User: The target is a bacterial PglD N-terminal domain-containing protein, and the binder is a 73-residue minibinder. How does the starting design sit on it?

Target: MPTPYLGTDDAFEQLRESLPSCAALGIGKIGVQTPRLDLLDRLQSLGFRVPVVLAPGAICHEGVQTGDGTVVLDGAVVVIGSRLGRACIVNTNATVDHDCVLGDDVHIAPGATLSGGVEVGDHCMIGTGANLIQMVRICADCMIGAGATVVSDISMPGIYVGTPARRIA

Starting design: GSNGLYYAIFDPEKRILTVFVDEEERDVDEESYKIEDLIQKKANEMLKKMSKKATPEQVFAQFLEIVKKYTGQ

Predicted starting complex, target first:
């Protein structure tokens, strides 16, 4: 369990004794590493509930499925038919259009746009303002650079940049 | 700016919000500690101003807004 530097040890122990307290994950994901998913697993193993957080300025269509720990921030739109895994971030003004499928621990950074039917594997980071055209599939453990445009499937983990996106690492 | 992974635990019966930074993702410098202290202060101020009927989701949405504002995420 992480050491509570912002809360006291006594306060954390009191919250554990008052279960079922709720928790929420912050937005610190900038690559394919999984600290948010690891933290979610630890909190849930200790009995905390970690429900989805929908910001008041977000639009999430009725019936969209989301996993615990997922957050949808102001200006984001998640369109009907989409399914999001655990610990995802749909950041400010990002768009997840109809029938998208996101795995666990996926970050759709501010202003990024997923067209309809896009699939994104676990742990991916879709960079600020990136664009994915309809029906592309992105395998797990990919980082798509800021402003990149993905126009074809990505089947090899790595870092992809540019218009059209190409693997650079 | 701070790159720490923040999270919060909210007890709705006692209306206590406790903010944490995951230790493995915590920056250990003076500027980062100042941002952590500011976030804790702002979260406390926010909770005091919120309706006593605010739901956990409403509390957490405001917490995330604070984190985003002061960490630049």
């Amino acid at each position: 369990m992480p050491t509570p530097y912002l809360g006291t040890d006594d306060a954390f122990e009191q919250l554990r004794e008052s279960l079922p307290s709720c928790a929420a994950l912050g937005i610190g994901k900038i690559g394919v590493q999984t600290p948010r998913l690891d933290l979610l697993d630890r909190l849930q193993s200790l009995g905390f509930r970690v429900p989805v957080v929908l910001a008041p300025g977000a639009i999430c269509h009725e019936g969209v499925q989301t996993g615990d720990g997922t957050v949808v921030l102001d200006g984001a739109v998640v369109v009907i038919g989409s399914r999001l895994g655990r610990a995802c971030i749909v950041n400010t003004n990002a768009t997840v259009d109809h029938d998208c499928v996101l795995g666990d621990d996926v970050h759709i950074a501010p202003g990024a746009t997923l067209s309809g039917g896009v699939e994104v594997g676990d742990h991916c980071m879709i960079g600020t303002g990136a664009n994915l055209i309809q029906m592309v599939r992105i395998c797990a453990d990919c980082m798509i650079g800021a402003g990149a445009t993905v126009v074809s499937d990505i089947s090899m983990p790595g870092i992809y940049v540019g218009t059209p996106a190409r693997r650079i690492a | 700016g701070s790159n720490g992974l923040y999270y919060a635990i909210f007890d709705p019966e006692k209306r206590i919000l406790t903010v944490f930074v995951d230790e493995e993702e915590r920056d250990v410098d003076e500027e980062s500690y100042k941002i952590e202290d500011l976030i804790q202060k702002k979260a406390n101020e926010m909770l005091k101003k919120m309706s006593k009927k605010a739901t956990p989701e409403q509390v957490f949405a405001q917490f995330l807004e604070i984190v985003k504002k002061y960490t630049g995420q």

Advisor: The binder's first strand pairs with the target, its Tyr6, Ala8 and Phe10 making backbone hydrogen bonds to target Gly26, Ala24 and Cys22. Binder Leu5 and Tyr7 lean on the target helix around Leu39. From the binder's second helix, Phe60 and Leu64 cover a hydrophobic patch that includes target Val53, while Lys68 hydrogen-bonds to target Asn91 and Thr92.

Every structure and binding effect here is computed rather than measured. Each design is compared with the template, the best design up to that point.

User: Can the A8R/E36L design out-bind the starting template?

Advisor: No, it is predicted to fall far short. In the template, binder Ala8 pairs with target Ala24 and binder Glu36 rests on target Leu6. The mutant yields no reliable placement, so there are no new contacts to inspect. A long, charged arginine may not fit at the strand pairing, but E36L could also contribute.

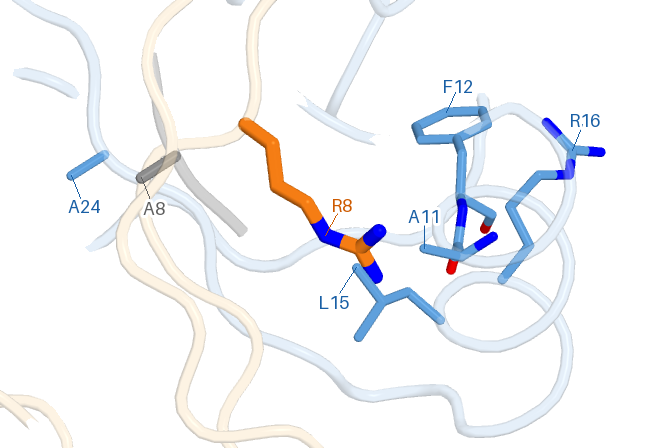
A8R laid onto the template's pose, with the old side chain gray, the new one orange, and target residues including Phe12, Leu15 and Ala24 blue. Each close-up shows one of several predicted models, with close polar atoms joined by dashes; a bond that most other predictions lack is treated as absent in the text.

User: True or false: F63W changes binding very little.

Advisor: False; predicted binding improves. Phe63, on the binder's second helix, only grazes target Ala24, whereas tryptophan lies against Ala24, Leu25 and Gly26. The larger ring probably fills underused space. The pose shifts, bringing binder Pro56 onto target Cys22 and binder Glu57 onto target Pro51, though Glu57 loses its hydrogen bond to the backbone of target Leu54. F63W joins the template.

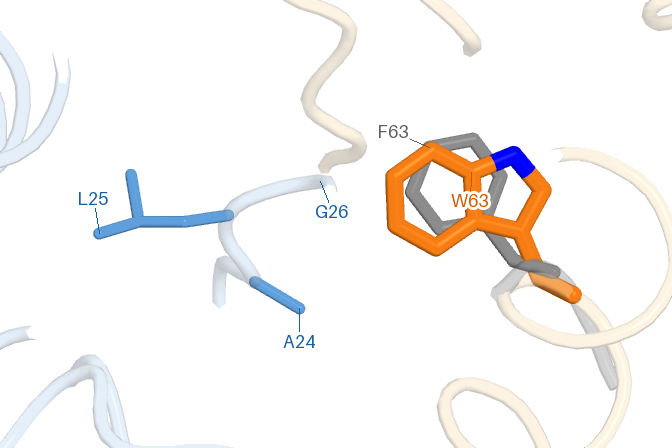
F63W beside target Ala24, Leu25 and Gly26.

User: F10V/E57R: good idea or bad idea for binding?

Advisor: Bad idea; modelled binding drops sharply. Binder Val10 keeps the backbone bond to target Cys22, but Arg57 leaves target Pro51 and only skims Val52, Val53 and Leu54. The pose moves, and binder Pro56 comes off target Cys22. Looser packing may explain the loss, though neither mutation can be singled out.

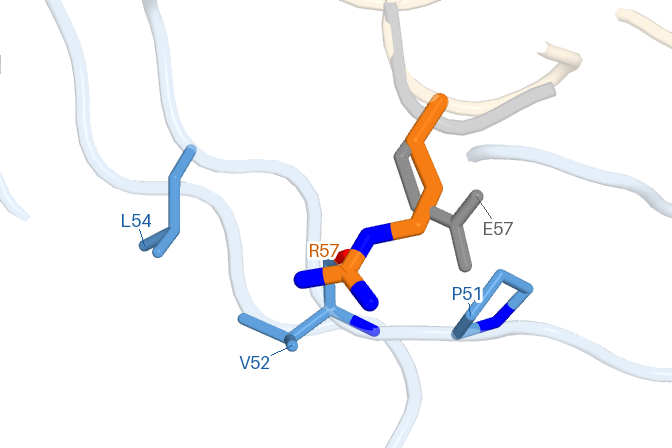
E57R with target Pro51, Val52 and Leu54.

User: Can Y6W/F20L out-bind the template?

Advisor: No, the prediction is a tie. Binder position 6 bonds to target Gly26 through its backbone, which tryptophan does as well. On the binder's second strand, Leu20 touches target Leu15 as phenylalanine does. Binder Lys68 loses its hydrogen bond to target Asn91 at no evident cost. As with any tie, the template stays.

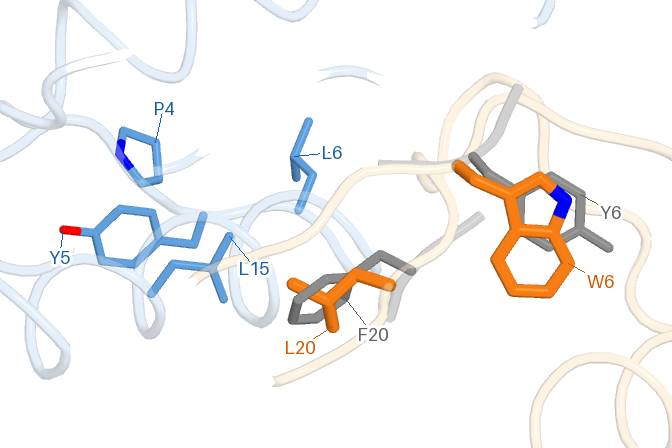
Y6W/F20L with target Pro4, Tyr5, Leu6 and Leu15.

User: True or false: Q40T makes little difference to binding.

Advisor: True, as computed. Position 40 is on the binder's first helix, and neither glutamine nor threonine holds a lasting contact with the target. That probably explains the tie, even though the pose shifts.

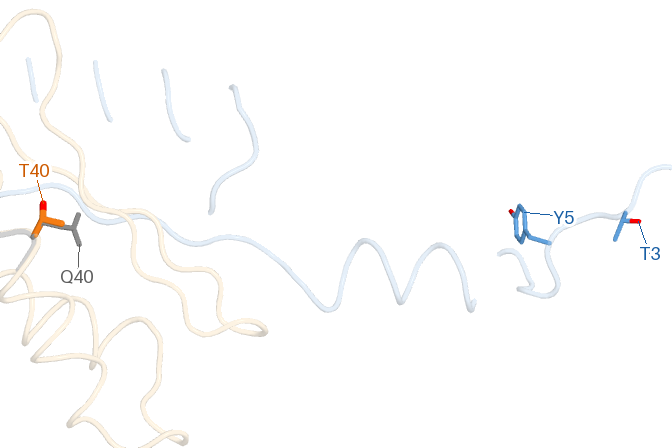
Q40T with target Thr3 and Tyr5.

User: Is E57W/L64F a good idea or a bad one?

Advisor: A bad one; predicted affinity falls steeply. Binder position 57 trades target Pro51 for Val53 and Leu54. Binder Phe64 keeps leucine's contacts with target Val53, Val71 and Leu73, loses Gly26, and adds Ala24 and Ile27. These contacts alone don't explain the drop. The ring may fit poorly in a site suited to leucine, or the tryptophan may be responsible.

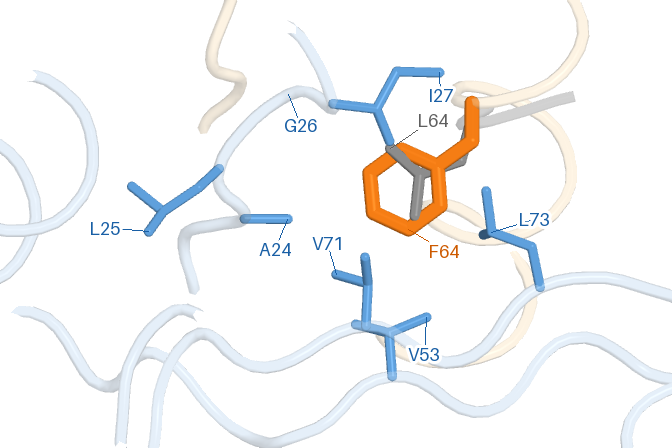
L64F among target Ala24, Ile27, Val53, Val71 and Leu73.

User: Can Y7F bind more tightly than the template?

Advisor: No, it ties in the model. Either ring on the binder's first strand nestles against target Leu6, Leu39 and Leu43, suggesting that the tyrosine hydroxyl adds little among these nonpolar side chains.

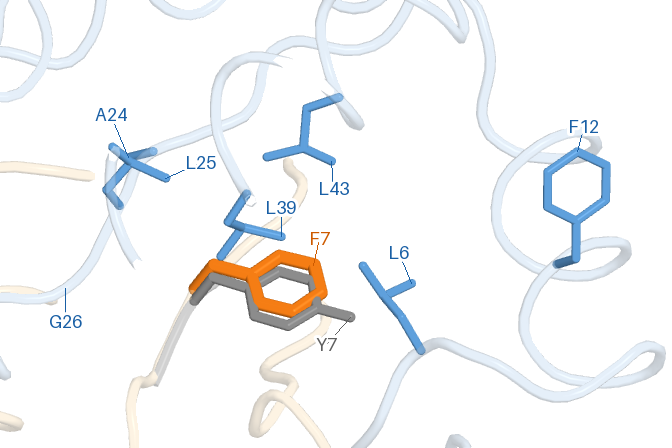
Y7F with target Leu6, Leu39 and Leu43.

User: True or false: G4A/E65R leaves binding much as it is.

Advisor: False; binding is expected to improve. Binder Glu65 sits near target Asp74, pairing two negative charges. Arginine replaces that likely repulsion with a salt bridge and also rests on target Pro56. Binder Ala4 merely brushes target Gly28, where glycine has no stable contact. Elsewhere, binder Asn3 and Leu5 pick up target Ile30 and Gly26, and binder Gln73 gains a backbone hydrogen bond to target Asn91. The charge reversal is a plausible cause, but no design isolates it. Both mutations enter the template.

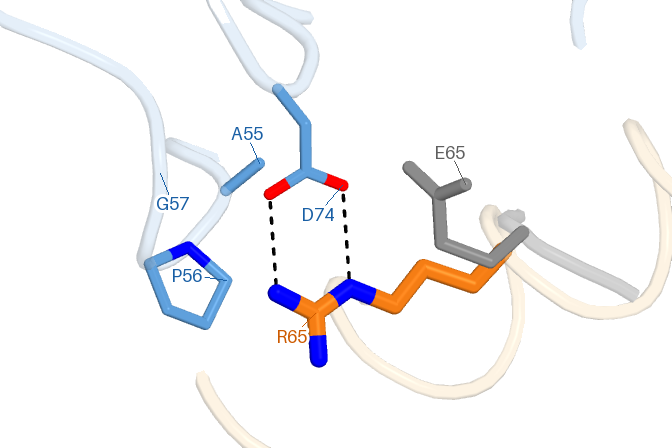
E65R with target Pro56 and Asp74.

User: F10Y/D11N: good or bad for binding?

Advisor: Neither, really. Predicted binding holds steady. On the binder's first strand, Tyr10 preserves the backbone bond to target Cys22. Asn11 hydrogen-bonds to the backbone of target Ser18, whereas aspartate just grazes Ser21. Binder Gln73 loses its bond to target Asn91, perhaps offsetting that gain.

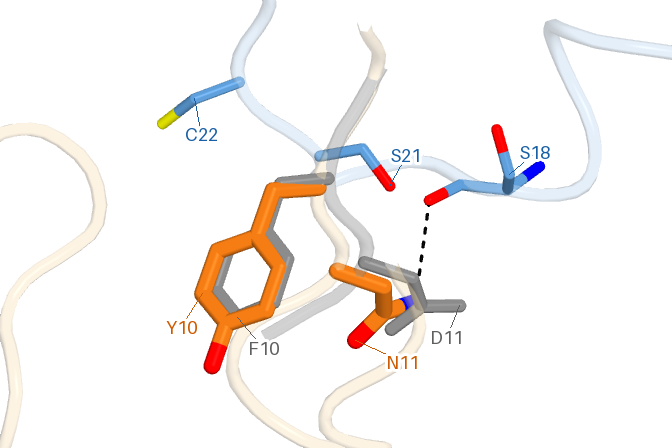
F10Y/D11N with target Ser18, Ser21 and Cys22.

User: Can F60V/L64Y out-bind the template?

Advisor: No, its computed binding is far weaker. Binder Phe60 spans target Cys22, Ala23, Ala24 and Val53, and valine reaches only the last two. Binder Tyr64 stays on leucine's hydrophobic patch and hydrogen-bonds to the backbone of target Leu25, but binder Trp63 loses its contact with that residue. Lost coverage at 60 and crowding at 64 are both plausible causes.

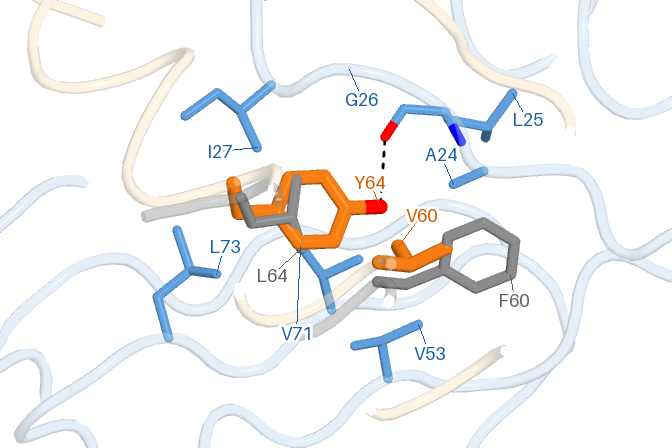
F60V/L64Y with target Ala24, Leu25, Val53, Val71 and Leu73.

User: True or false: R26T hardly alters binding.

Advisor: False; modelled binding strengthens. Arg26, in a binder loop, scarcely reaches target Thr3, while threonine settles against target Pro35. Nearby, binder Asp22 and Glu24 gain contacts with target Leu39 and Arg42. The shorter side chain may let the loop seat better on this target helix, even though binder Glu25 now approaches the like charge of target Asp38. R26T is carried forward.

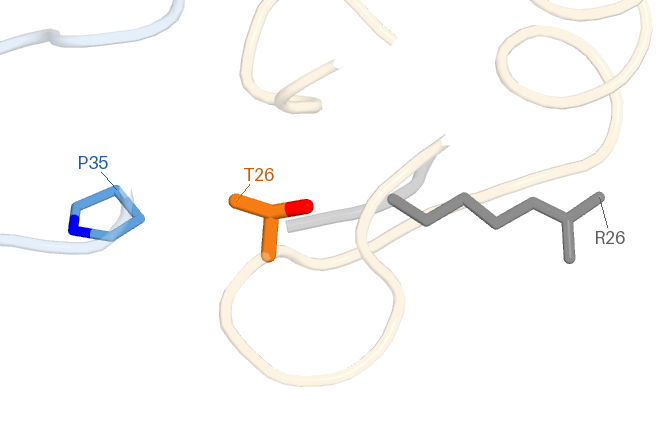
R26T near target Pro35, with the previous binder laid onto the new pose.

User: A8M/L64W: good idea or bad idea?

Advisor: Bad idea; predicted binding drops a long way. Binder Met8 retains the backbone bond to target Ala24. Binder Trp64 keeps target Val71 and Leu73 but gives up Val53, lying along Leu25 to Ile27 and hydrogen-bonding to the Leu25 backbone. Binder Asp22, Lys68 and Gln73 lose their respective links to target Leu39, Ile27 and Asn91. Extra bulk at either mutated position could be disturbing the fit.

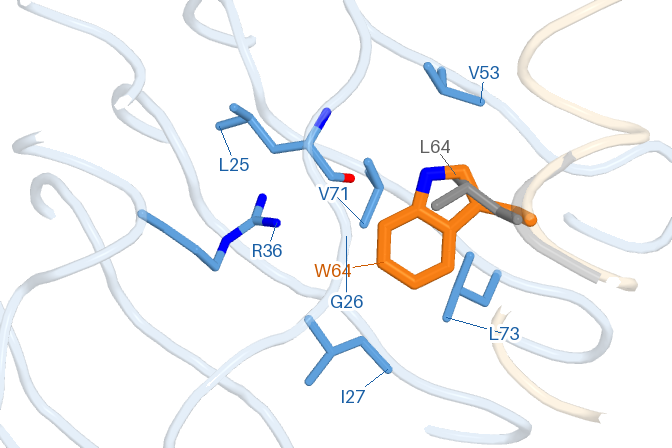
L64W with target Leu25, Ile27, Val53, Val71 and Leu73.

User: Can E25H/G72N beat the template?

Advisor: No, they are predicted to bind about equally. Binder His25 keeps target Pro35 and Asp38, adds Leu39 and removes the like-charge pairing. However, binder Glu24 slips off target Arg42, which may cancel any benefit. Binder loop position 72 has no consistent target contact in either form.

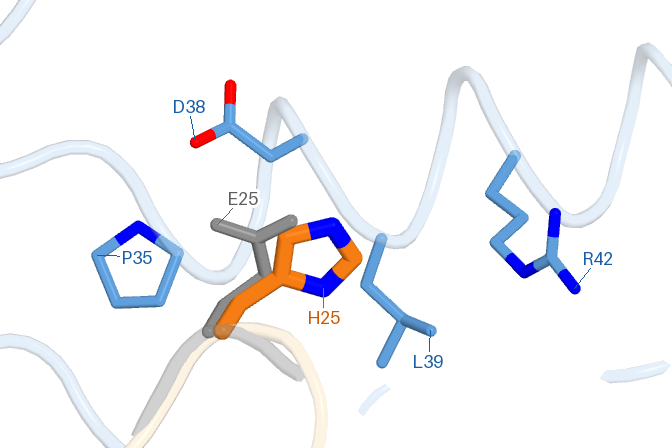
E25H with target Pro35, Asp38, Leu39 and Arg42.

User: True or false: E25L changes binding very little.

Advisor: True, by prediction. Like histidine, leucine removes the charge near target Asp38 and reaches Leu39, while binder Asp22 and Glu24 lose target Leu39 and Arg42. The loop seems to exchange one set of contacts for another.

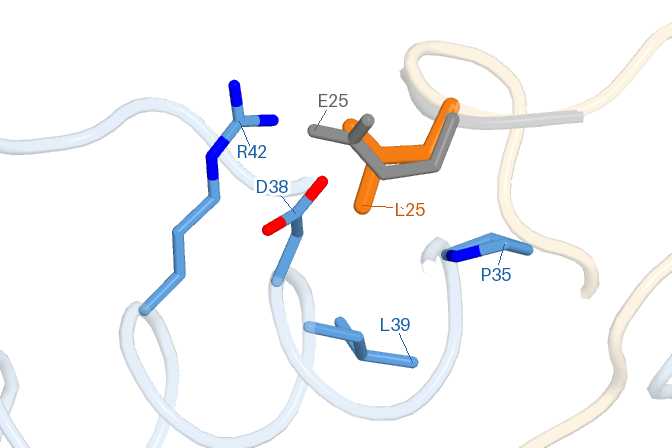
E25L with target Pro35, Asp38, Leu39 and Arg42.

User: And Y7F on the current template, good or bad?

Advisor: Neither; computed binding again stays level. Phenylalanine keeps target Leu39 and Leu43 and adds Leu6. Binder Phe10 gains a backbone hydrogen bond to target Ser21, and binder Gln73 loses its bond to target Asn91. The hydroxyl still looks dispensable.

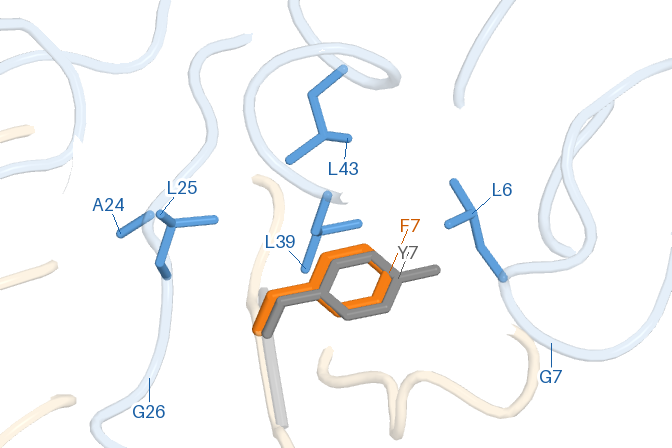
Y7F with target Leu6, Gly7, Leu39 and Leu43.

User: Can F20L alone out-bind the template?

Advisor: No, it is expected to tie. Binder Phe20 touches target Leu15, while leucine here makes no persistent contact, so that interaction probably contributes little.

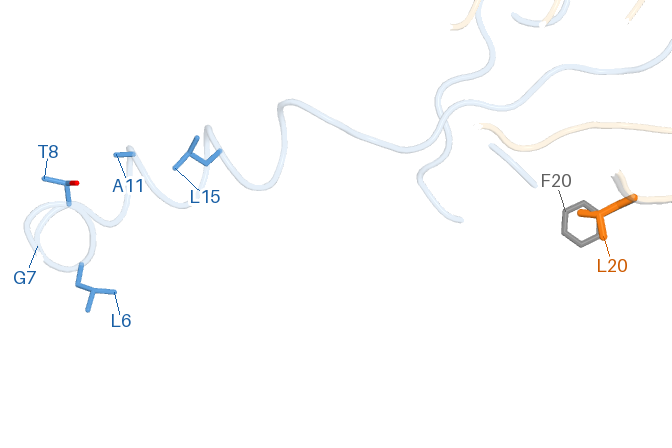
F20L with target Leu6, Ala11 and Leu15.

User: True or false: Q73F has little effect on binding.

Advisor: True in the model. At the binder's C terminus, phenylalanine keeps the contact with target Ile27 and the backbone bond to Asn91. It swaps glutamine's hydrogen bond to the target Gly28 backbone for packing against Gly28 and Ile30, apparently an even trade.

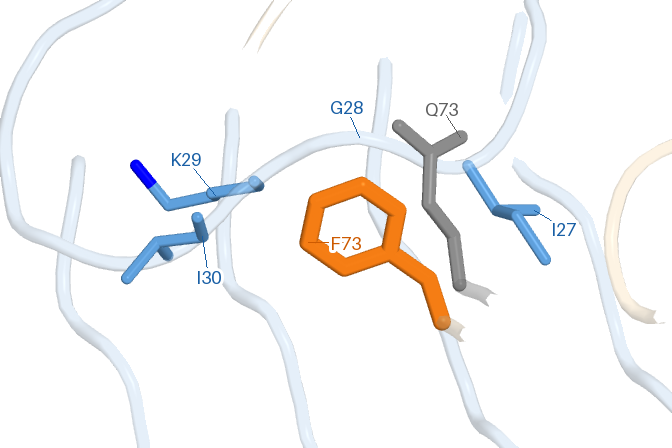
Q73F with target Ile27, Gly28 and Ile30.

User: Y6F: good idea or bad idea?

Advisor: Neither, really. Predicted affinity is about the same. The bond from binder position 6 to target Gly26 survives. It uses backbone atoms, which probably explains why tyrosine, phenylalanine and tryptophan all serve.

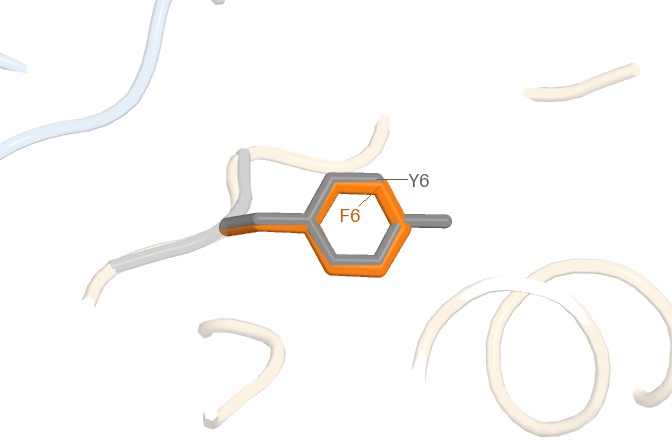
Y6F, with no target residue near enough to be drawn.

User: Which design ranks highest overall?

Advisor: The one carrying G4A/R26T/F63W/E65R. It is predicted to bind far better than the starting design, and its interface is modelled with confidence.

Its sequence: GSNALYYAIFDPEKRILTVFVDEEETDVDEESYKIEDLIQKKANEMLKKMSKKATPEQVFAQWLRIVKKYTGQ

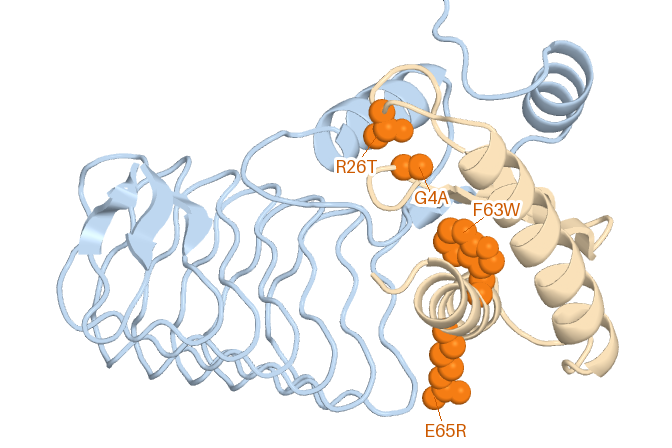
The whole final complex, with the target pale blue, the binder pale orange and the side chains that differ from the start as orange spheres.

User: So what does this target want from a binder?

Advisor: The predictions favor a strand whose backbone at positions 6, 8 and 10 pairs with target Gly26, Ala24 and Cys22, with hydrophobic side chains at binder 5 and 7 against the target helix around Leu39. On the binder's second helix, they favor Phe60 and Leu64 over the target's Val53 patch, a broad tryptophan at 63, and Lys68 reaching target Asn91 and Thr92. They also favor a positive residue at binder 65 opposite target Asp74, seen only alongside Ala4, and a compact threonine at binder 26 against target Pro35.

Binder positions 6 and 7 accept other aromatic rings, and 11, 20, 25, 40, 72 and 73 tolerate the substitutions tried. The computed results argue against long side chains at binder 8, aromatics at 64, valine at 10 or 60, and arginine or tryptophan at 57, although each of those warnings comes from paired mutations.